# Side-chain replacements in a minibinder against Mobile mystery protein A

The site on the bacterial Mobile mystery protein A poses a problem of mixed chemistry. It is a helical stretch near the N-terminus where nonpolar side chains sit among amides and charged groups, so a binder must cover the former without stranding the latter away from water. All structures and outcomes here are computational predictions of the interface, not measurements.

Target sequence: MNIVKKIAREQYKDLVDSVAKKLRTIQIPKEGWLSTTRNALGLSVAQLAGRMSVTRQDISKIERNELTGSVTLKTMQNIAEAMGCRFVYAIVPRNRVEDLLVERAKIIATRIVETTNKHMALEDQALSDKQISNEINRMQKEILQDIPSDFWNDEV

Starting binder, a minibinder of 88 residues: SSRALSPADERRLEELKAEVVYYYAKLTSDKDLSEEELERMLADLQRLLREAEELARRTGNEEFKLIVIVLRNMIADVRSRIAAKRAQ

Backbone model:
């Protein structure tokens, strides 16, 4: 248990959650951000191409590639700068980082408790459904208090 | 471990951890710190950061490197709060 690691995790959670809160209601335009921003500024494809010293076809390709995710972050930054804008991006949970951790901990706790209960059933000591549920909740709480290094491992 | 710290460096590591815990707790428990308090805190955190950076550099110890990361994040938080206070 490393207290400095716990603090760093809380700092990262707070940063991600702050951005997630600011972006919760954002709607991404179907035509993409490059086309939307260019049109909001009244820039033609030709004018933007001129500012970047590339062809109109290059700009059109970049705008299409935004929609498919085939564009680099560097290209997004460069074209945003050519429009006098700043490119920003984030990866955010639907709500809060803690919600993802709670869900993952429940999956892990369920697996452990159900495996343990199978062994107890073989010894005529199986838990009731309510006892299983209570044990899962208790185990989930314990896991969340001290998240193990293998918390995100993919093994079954 | 070949990366074992001297007794003096180990003592300083534990002291830096305690300072990190103290300032983190203060920042998380009080969202309405005054600008003057934040400025004093910033100065303290910057001093601790310089020391942690020196210890990380000299020892190569990963715990000092982690403390550097945490202190930088706290400094960024404090600076943001100061900027917000000055914008009022």
């Amino acid at each position: 248990m490393n207290i400095v690691k716990k603090i760093a995790r809380e700092q990262y959670k707070d940063l991600v959650d702050s951005v997630a809160k600011k972006l919760r209601t954002i709607q991404i335009p179907k035509e993409g951000w490059l086309s939307t921003t260019r049109n909001a500024l009244g820039l033609s494809v030709a004018q933007l191409a001129g500012r970047m010293s590339v062809t109109r076809q290059d700009i059109s390709k970049i705008e299409r590639n935004e929609l498919t995710g085939s564009v680099t972050l560097k290209t997004m930054q460069n074209i945003a700068e050519a429009m006098g804008c700043r490119f920003v991006y984030a990866i955010v949970p639907r709500n809060r980082v803690e919600d993802l951790l709670v869900e993952r901990a429940k999956i892990i706790a369920t697996r452990i408790v159900e495996t343990t209960n199978k062994h107890m059933a073989l010894e005529d000591q199986a838990l009731s459904d309510k006892q299983i549920s209570n044990e899962i909740n208790r185990m989930q709480k314990e896991i969340l208090q001290d998240i193990p290094s293998d918390f995100w491992n993919d093994e079954v | 471990s070949s990366r074992a710290l001297s007794p003096a460096d180990e003592r300083r590591l534990e002291e830096l951890k305690a300072e990190v815990v103290y300032y983190y707790a203060k920042l998380t428990s009080d969202k309405d710190l005054s600008e003057e308090e934040l400025e004093r805190m910033l100065a303290d955190l910057q001093r601790l950061l310089r020391e942690a950076e020196e210890l990380a550099r000299r020892t190569g110890n990963e715990e000092f490197k982690l403390i550097v990361i945490v202190l930088r994040n706290m400094i960024a938080d404090v600076r943001s709060r100061i900027a917000a206070k000055r914008a009022q």

In the starting design, the binder's first helix meets target I3, V4 and I7, while its third helix runs from target N2 to Q11. Every replacement is in the binder, and each mutant is built on and compared with the running best, initially the starting design.

## M to S at position 74

Binder M74, in the third helix, only grazes target Q11. Carrying S here, the design is predicted to be a stronger binder than the starting one.

S74 forms a hydrogen bond to target Q11, and binder Y24 now also rests against that glutamine. A small hydroxyl probably suits the amide better than a long nonpolar chain does. This mutant becomes the running best.

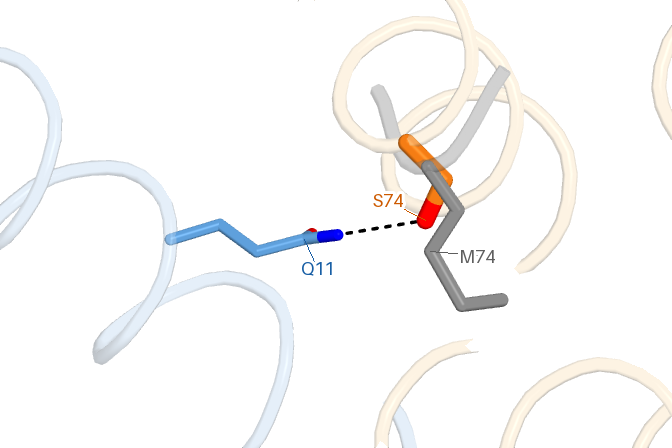
M to S at binder position 74 beside target Q11, with the old side chain gray, the new one orange and target residues blue. In every panel, a dashed line is a polar contact in that particular model; a bond that most other predictions lack is treated as absent in the text.

## E to D at position 63

Binder E63, in the third helix, makes only marginal contact with target N2. Shortening it to D leaves the predicted interaction with the target about the same.

D63 has no lasting contact with the target, which suggests that the touch on N2 contributes little. E63 stays.

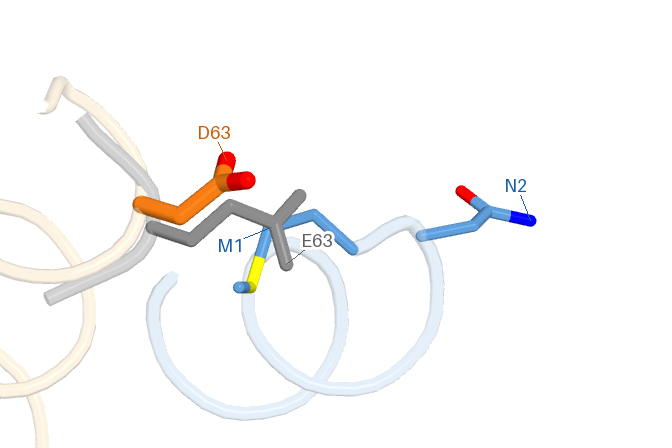
E to D at binder position 63, with target M1 and N2.

## N to L at position 73

Binder N73, in the third helix, lies against target Q11. The model suggests that L here leaves affinity lower than before.

L73 touches both Q11 and Y12 of the target, but the hydrogen bond between the backbone of binder V70 and target Q11 disappears. That loss may outweigh the added nonpolar contact. N73 is kept.

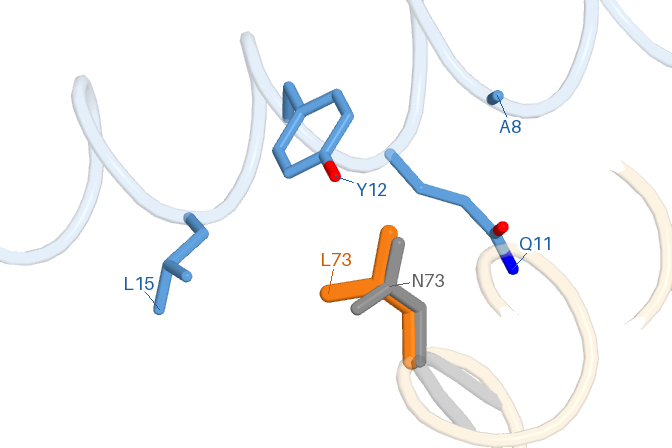
N to L at binder position 73, with target A8, Q11, Y12 and L15.

## S to N at position 6 and N to L at position 73

Binder S6 sits in a loop with no steady target contact, and N73 lies against target Q11. With both replaced, binding is expected to decrease relative to the running best.

N6 does not engage the target either. L73 again reaches target Q11 and Y12, and the V70 backbone again loses its hydrogen bond. The leucine alone behaves the same way, so it is the likely cause. Neither replacement is kept.

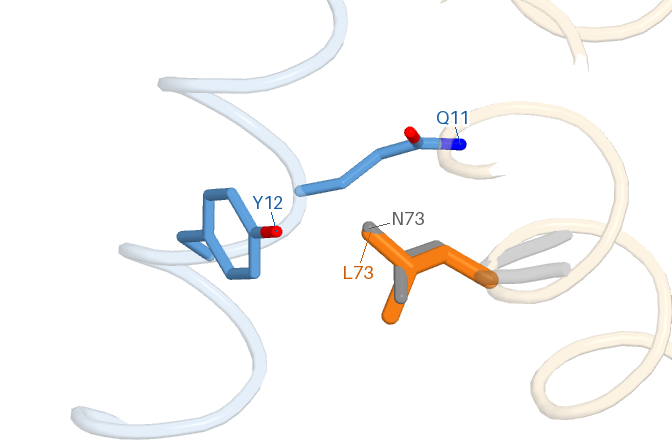
N to L at binder position 73 in the double mutant, with target Q11 and Y12.

## A to I at position 76

Binder A76, in the third helix, makes no persistent contact with the target. Versus the running best, the mutant with I here is predicted to be the stronger binder.

I76 reaches target L15, and binder N73 gains contact with target Y12. The larger aliphatic side chain probably covers leucine surface that alanine cannot reach, extending the interface along the target helix. This mutant becomes the running best.

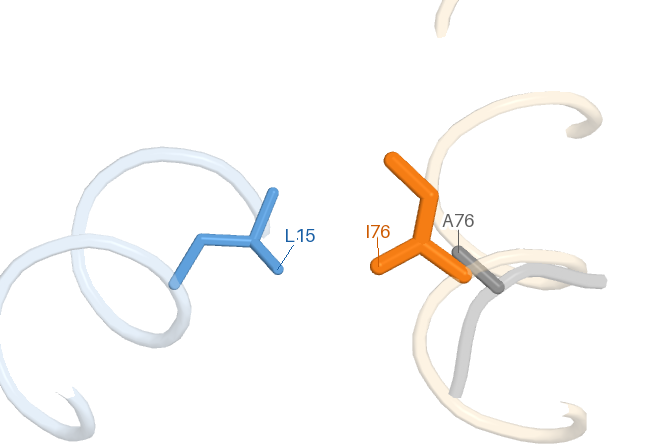
A to I at binder position 76, with target L15.

## S to N at position 74 and I to K at position 76

Binder S74 hydrogen-bonds to target Q11, and I76 leans on target L15. If both replacements are applied, predicted binding drops sharply.

N74 still bonds to Q11, but K76 makes no steady contact. Binder L66, V70 and N73 also lose touch with target K5, V4 and Y12, respectively. A charged lysine is a poor partner for leucine, although the bulkier residue at 74 may share the blame. The running best is unchanged.

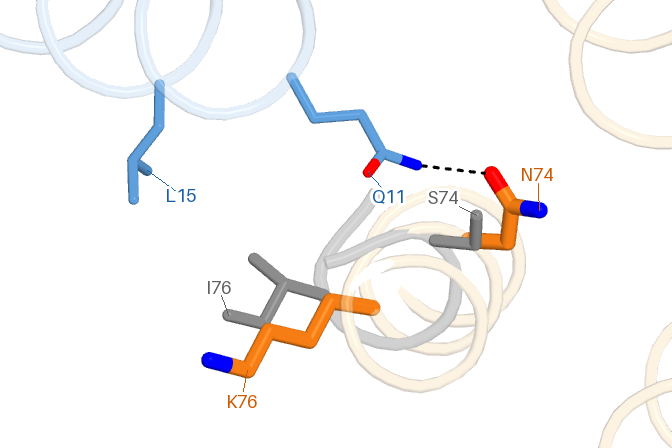
S to N at binder position 74 and I to K at position 76, with target Q11 and L15.

## I to L at position 67

Binder I67, in the third helix, sits against target V4. Carrying L instead, the design is predicted to bind about as well as the running best.

L67 keeps the contact with V4, so this spot appears to accept either aliphatic shape. I67 is retained.

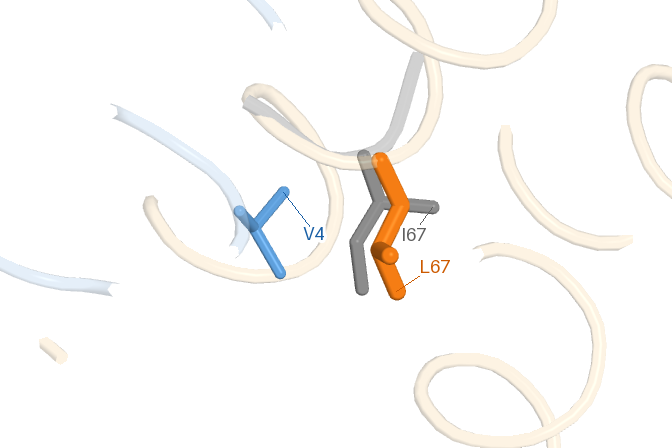
I to L at binder position 67, with target V4.

## S to V at position 74

Binder S74 shares a hydrogen bond with target Q11. Replacing it with V greatly weakens the predicted interaction.

The mutant has no reliable placement on the target, so its contacts cannot be read. Valine cannot hydrogen-bond through its side chain, and its branch may crowd the glutamine. Together with the result for methionine, this suggests a preference for a small polar residue. S74 stays.

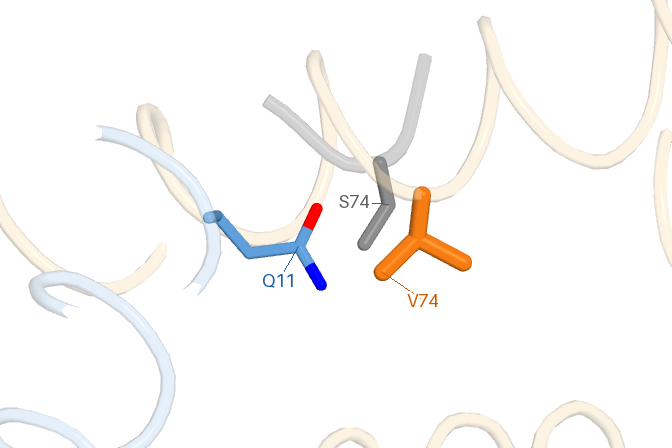
S to V at binder position 74, with target Q11.

## L to P at position 66 and I to Q at position 67

In the third helix, binder L66 lies along target K5 and I67 against target V4. The model suggests that this pair of replacements leaves affinity far lower than before.

The binder adopts a different pose, with P66 on target I7 and Q67 hydrogen-bonded to target Q11. Proline tends to disrupt helices, and glutamine removes a nonpolar partner for V4, so either could be responsible. Both are discarded.

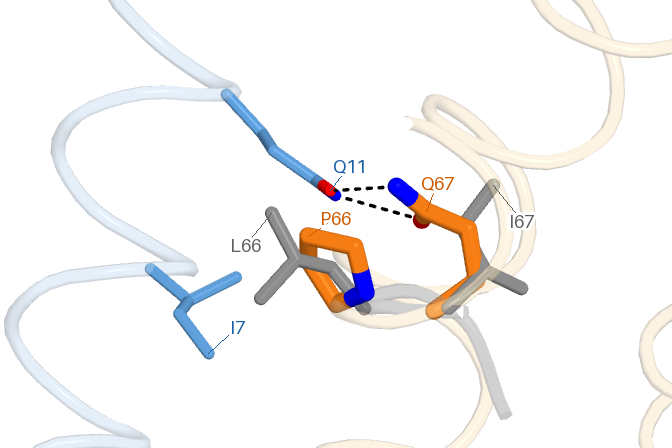
L to P at binder position 66 and I to Q at position 67, with target I7 and Q11 and the old binder overlaid on the new pose.

## V to S at position 70

Binder V70, in the third helix, nestles among target V4, I7, A8 and Q11, and its backbone hydrogen-bonds to Q11. With S here, binding is expected to decrease steeply relative to the running best.

No dependable pose emerges. Serine is smaller and polar, and probably leaves this largely nonpolar patch at the center of the site unfilled. V70 is kept.

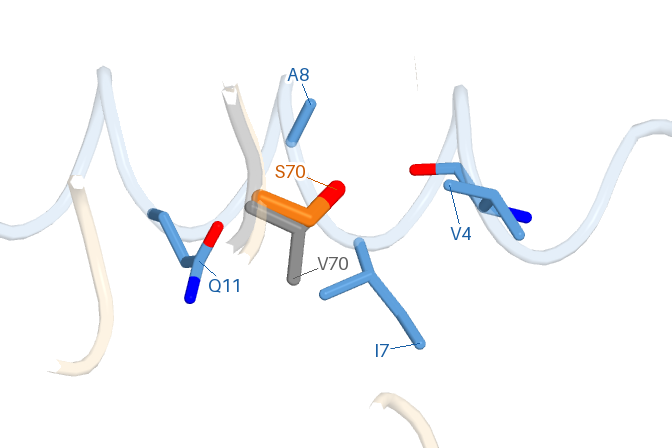
V to S at binder position 70, overlaid on the earlier design's pose, with target V4, I7, A8 and Q11.

## I to L at position 69 and N to E at position 73

In the running best, binder I69 of the third helix rests on target Y12, and N73 touches target Q11 and Y12. Versus that design, the double mutant is predicted to be much the weaker binder.

Its position on the target is uncertain. One replacement reshapes a partner of the tyrosine and the other adds a charge beside it, and this mutant alone cannot separate their effects. Neither is carried forward.

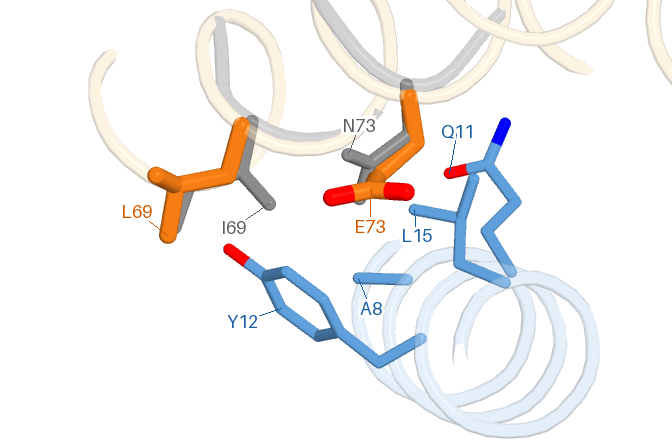
I to L at binder position 69 and N to E at position 73, overlaid on the earlier design's pose, with target A8, Q11, Y12 and L15.

## K to V at position 17 and N to W at position 73

Binder K17, in the first helix, touches target V4, while N73 meets target Q11 and Y12. If both replacements are applied, computed binding falls substantially.

V17 remains on V4, and W73 contacts target Q11 and L15 but not Y12. Binder V21 picks up target I3 and binder E63 picks up target M1, yet I67 and V70 both come off target V4. The bulky indole may displace the third helix, though a role for V17 cannot be excluded. The running best stands.

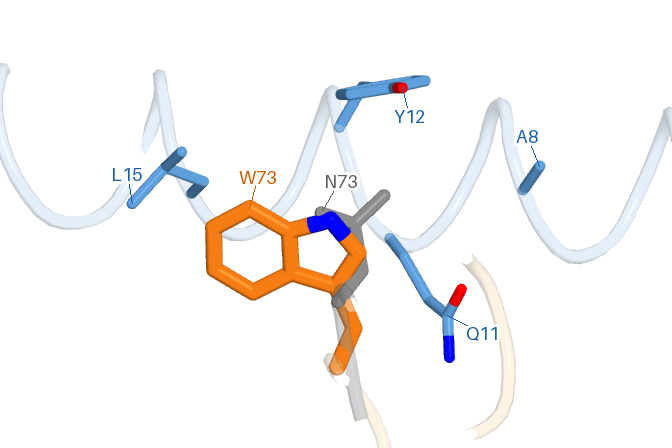
N to W at binder position 73, with target A8, Q11, Y12 and L15.

## I to M at position 69

Binder I69 rests on the ring of target Y12. Carrying M here, the design is predicted to be a far weaker binder than the running best.

The mutant cannot be placed with confidence. Methionine is also nonpolar, so the loss may reflect shape, with a flexible chain standing in for a compact, branched one. I69 stays.

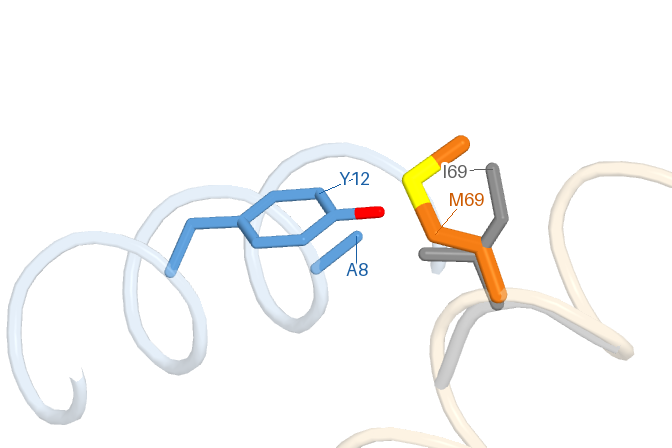
I to M at binder position 69, overlaid on the earlier design's pose, with target A8 and Y12.

## I to L at position 69

Here binder I69, the partner of target Y12, becomes L with no accompanying change. This replacement severely weakens the modelled interaction.

Again there is no trustworthy pose. Leucine and methionine both lack isoleucine's branch at the beta carbon, which may be what fits this spot. L69 is also enough to account for the earlier double mutant's decline, leaving the effect of E73 unknown. I69 is retained.

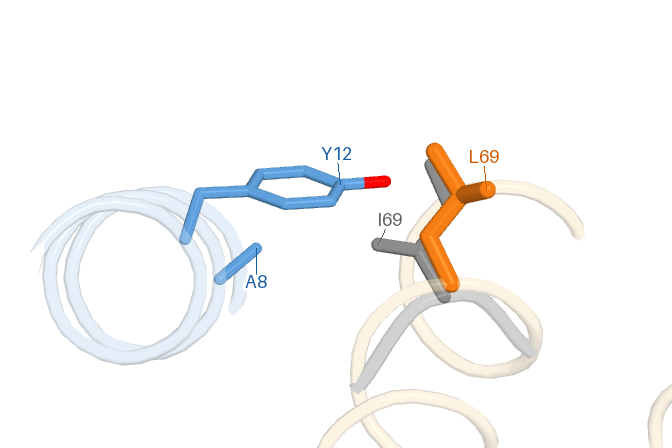
I to L at binder position 69, overlaid on the earlier design's pose, with target A8 and Y12.

## E to M at position 63 and L to Y at position 66

Binder E63 has no steady target contact in the running best, and L66 lies along target K5. The model suggests that these replacements leave affinity much lower than before.

M63 reaches target N2 and V4, and Y66 stays on K5, but binder V70 loses its packing against target Q11. Added bulk at this end of the helix may disturb the central fit, although the contacts do not fully explain so large a drop. Neither is kept.

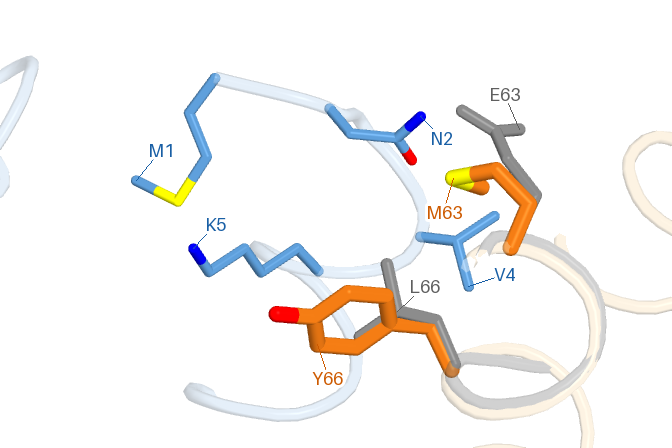
E to M at binder position 63 and L to Y at position 66, with target M1, N2, V4 and K5.

## K to E at position 17 and Y to F at position 23

In the first helix, binder K17 touches target V4, while Y23 has no regular contact with the target. With both replaced, binding is expected to increase relative to the running best.

E17 still touches V4, F23 stays clear of the target, and binder V21 regains the contact with target I3 seen in the starting design. Glutamate may suit the target's lysine-rich N-terminal stretch, but no salt bridge appears, and neither replacement is tested alone. This mutant becomes the running best.

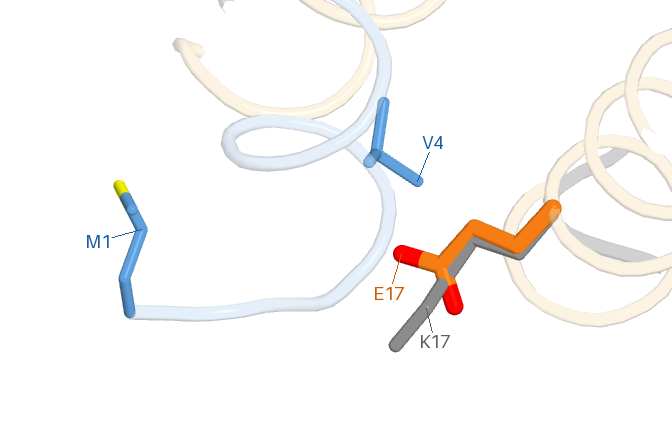
K to E at binder position 17, with target M1 and V4.

## N to L at position 73

Binder N73 now contacts target Q11, Y12 and L15. Versus the running best, the mutant with L here is predicted to be about an equally good binder.

L73 touches Q11 and Y12 but not L15, and binder V70 loses contact with target V4. Unlike in the earlier L73 mutants, the V70 backbone keeps its hydrogen bond to target Q11, which may explain why leucine is tolerated in this background. N73 stays.

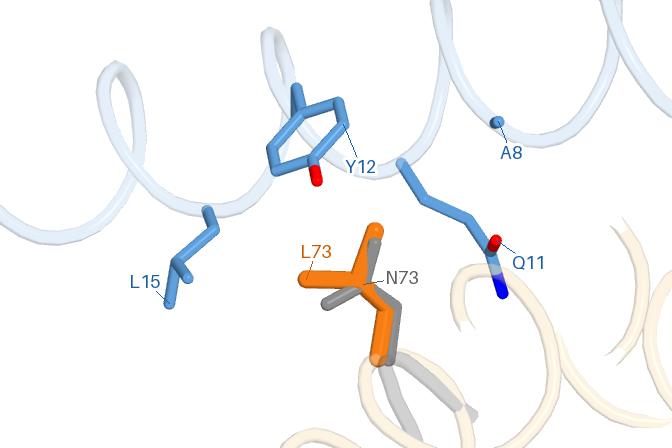
N to L at binder position 73, with target A8, Q11, Y12 and L15.

## The final design

The overall best carries M to S at position 74, A to I at position 76, K to E at position 17 and Y to F at position 23. It is predicted to bind far better than the starting design, with a confidently modelled interface.

Final binder: SSRALSPADERRLEELEAEVVYFYAKLTSDKDLSEEELERMLADLQRLLREAEELARRTGNEEFKLIVIVLRNSIIDVRSRIAAKRAQ

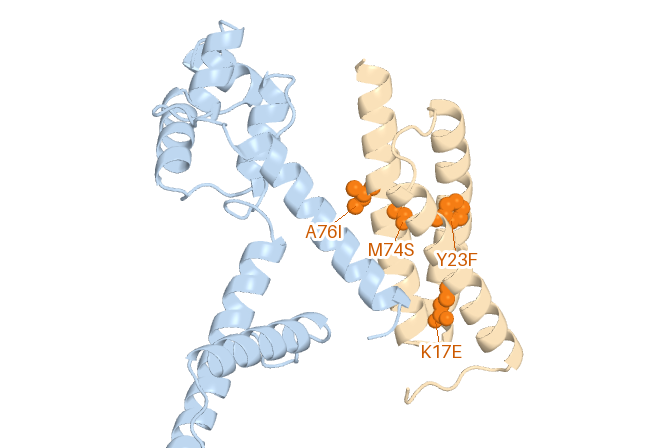
The whole final complex, with the target pale blue, the binder pale orange and the side chains that differ from the start as orange spheres.

## What the target wants from a binder

The predictions favor a closely fitted nonpolar face on the binder's third helix. V70 covers target V4, I7 and A8, I69 meets target Y12, I76 reaches target L15, and L66 lies along target K5. Position 67 accepts I or L against target V4, whereas position 69 tolerates neither L nor M.

Target Q11 is the polar focus. The predictions favor a small hydrogen-bonding side chain at binder position 74 and an intact hydrogen bond from the V70 backbone. At position 73, N does at least as well as L in every background tried. On the first helix, E17, V21 and Y24 cover target V4, I3, I7 and Q11, with E17 favored only as part of a pair with F23. Binder position 63 appears to contribute little.

The predictions disfavor serine at 70 and valine or methionine at 74. Lysine at 76, proline at 66 and added bulk at 63, 66 or 73 are also suspect, though each appears only in a double mutant. New contacts do not appear to pay when they come at the cost of the central fit around binder V70 and target Q11.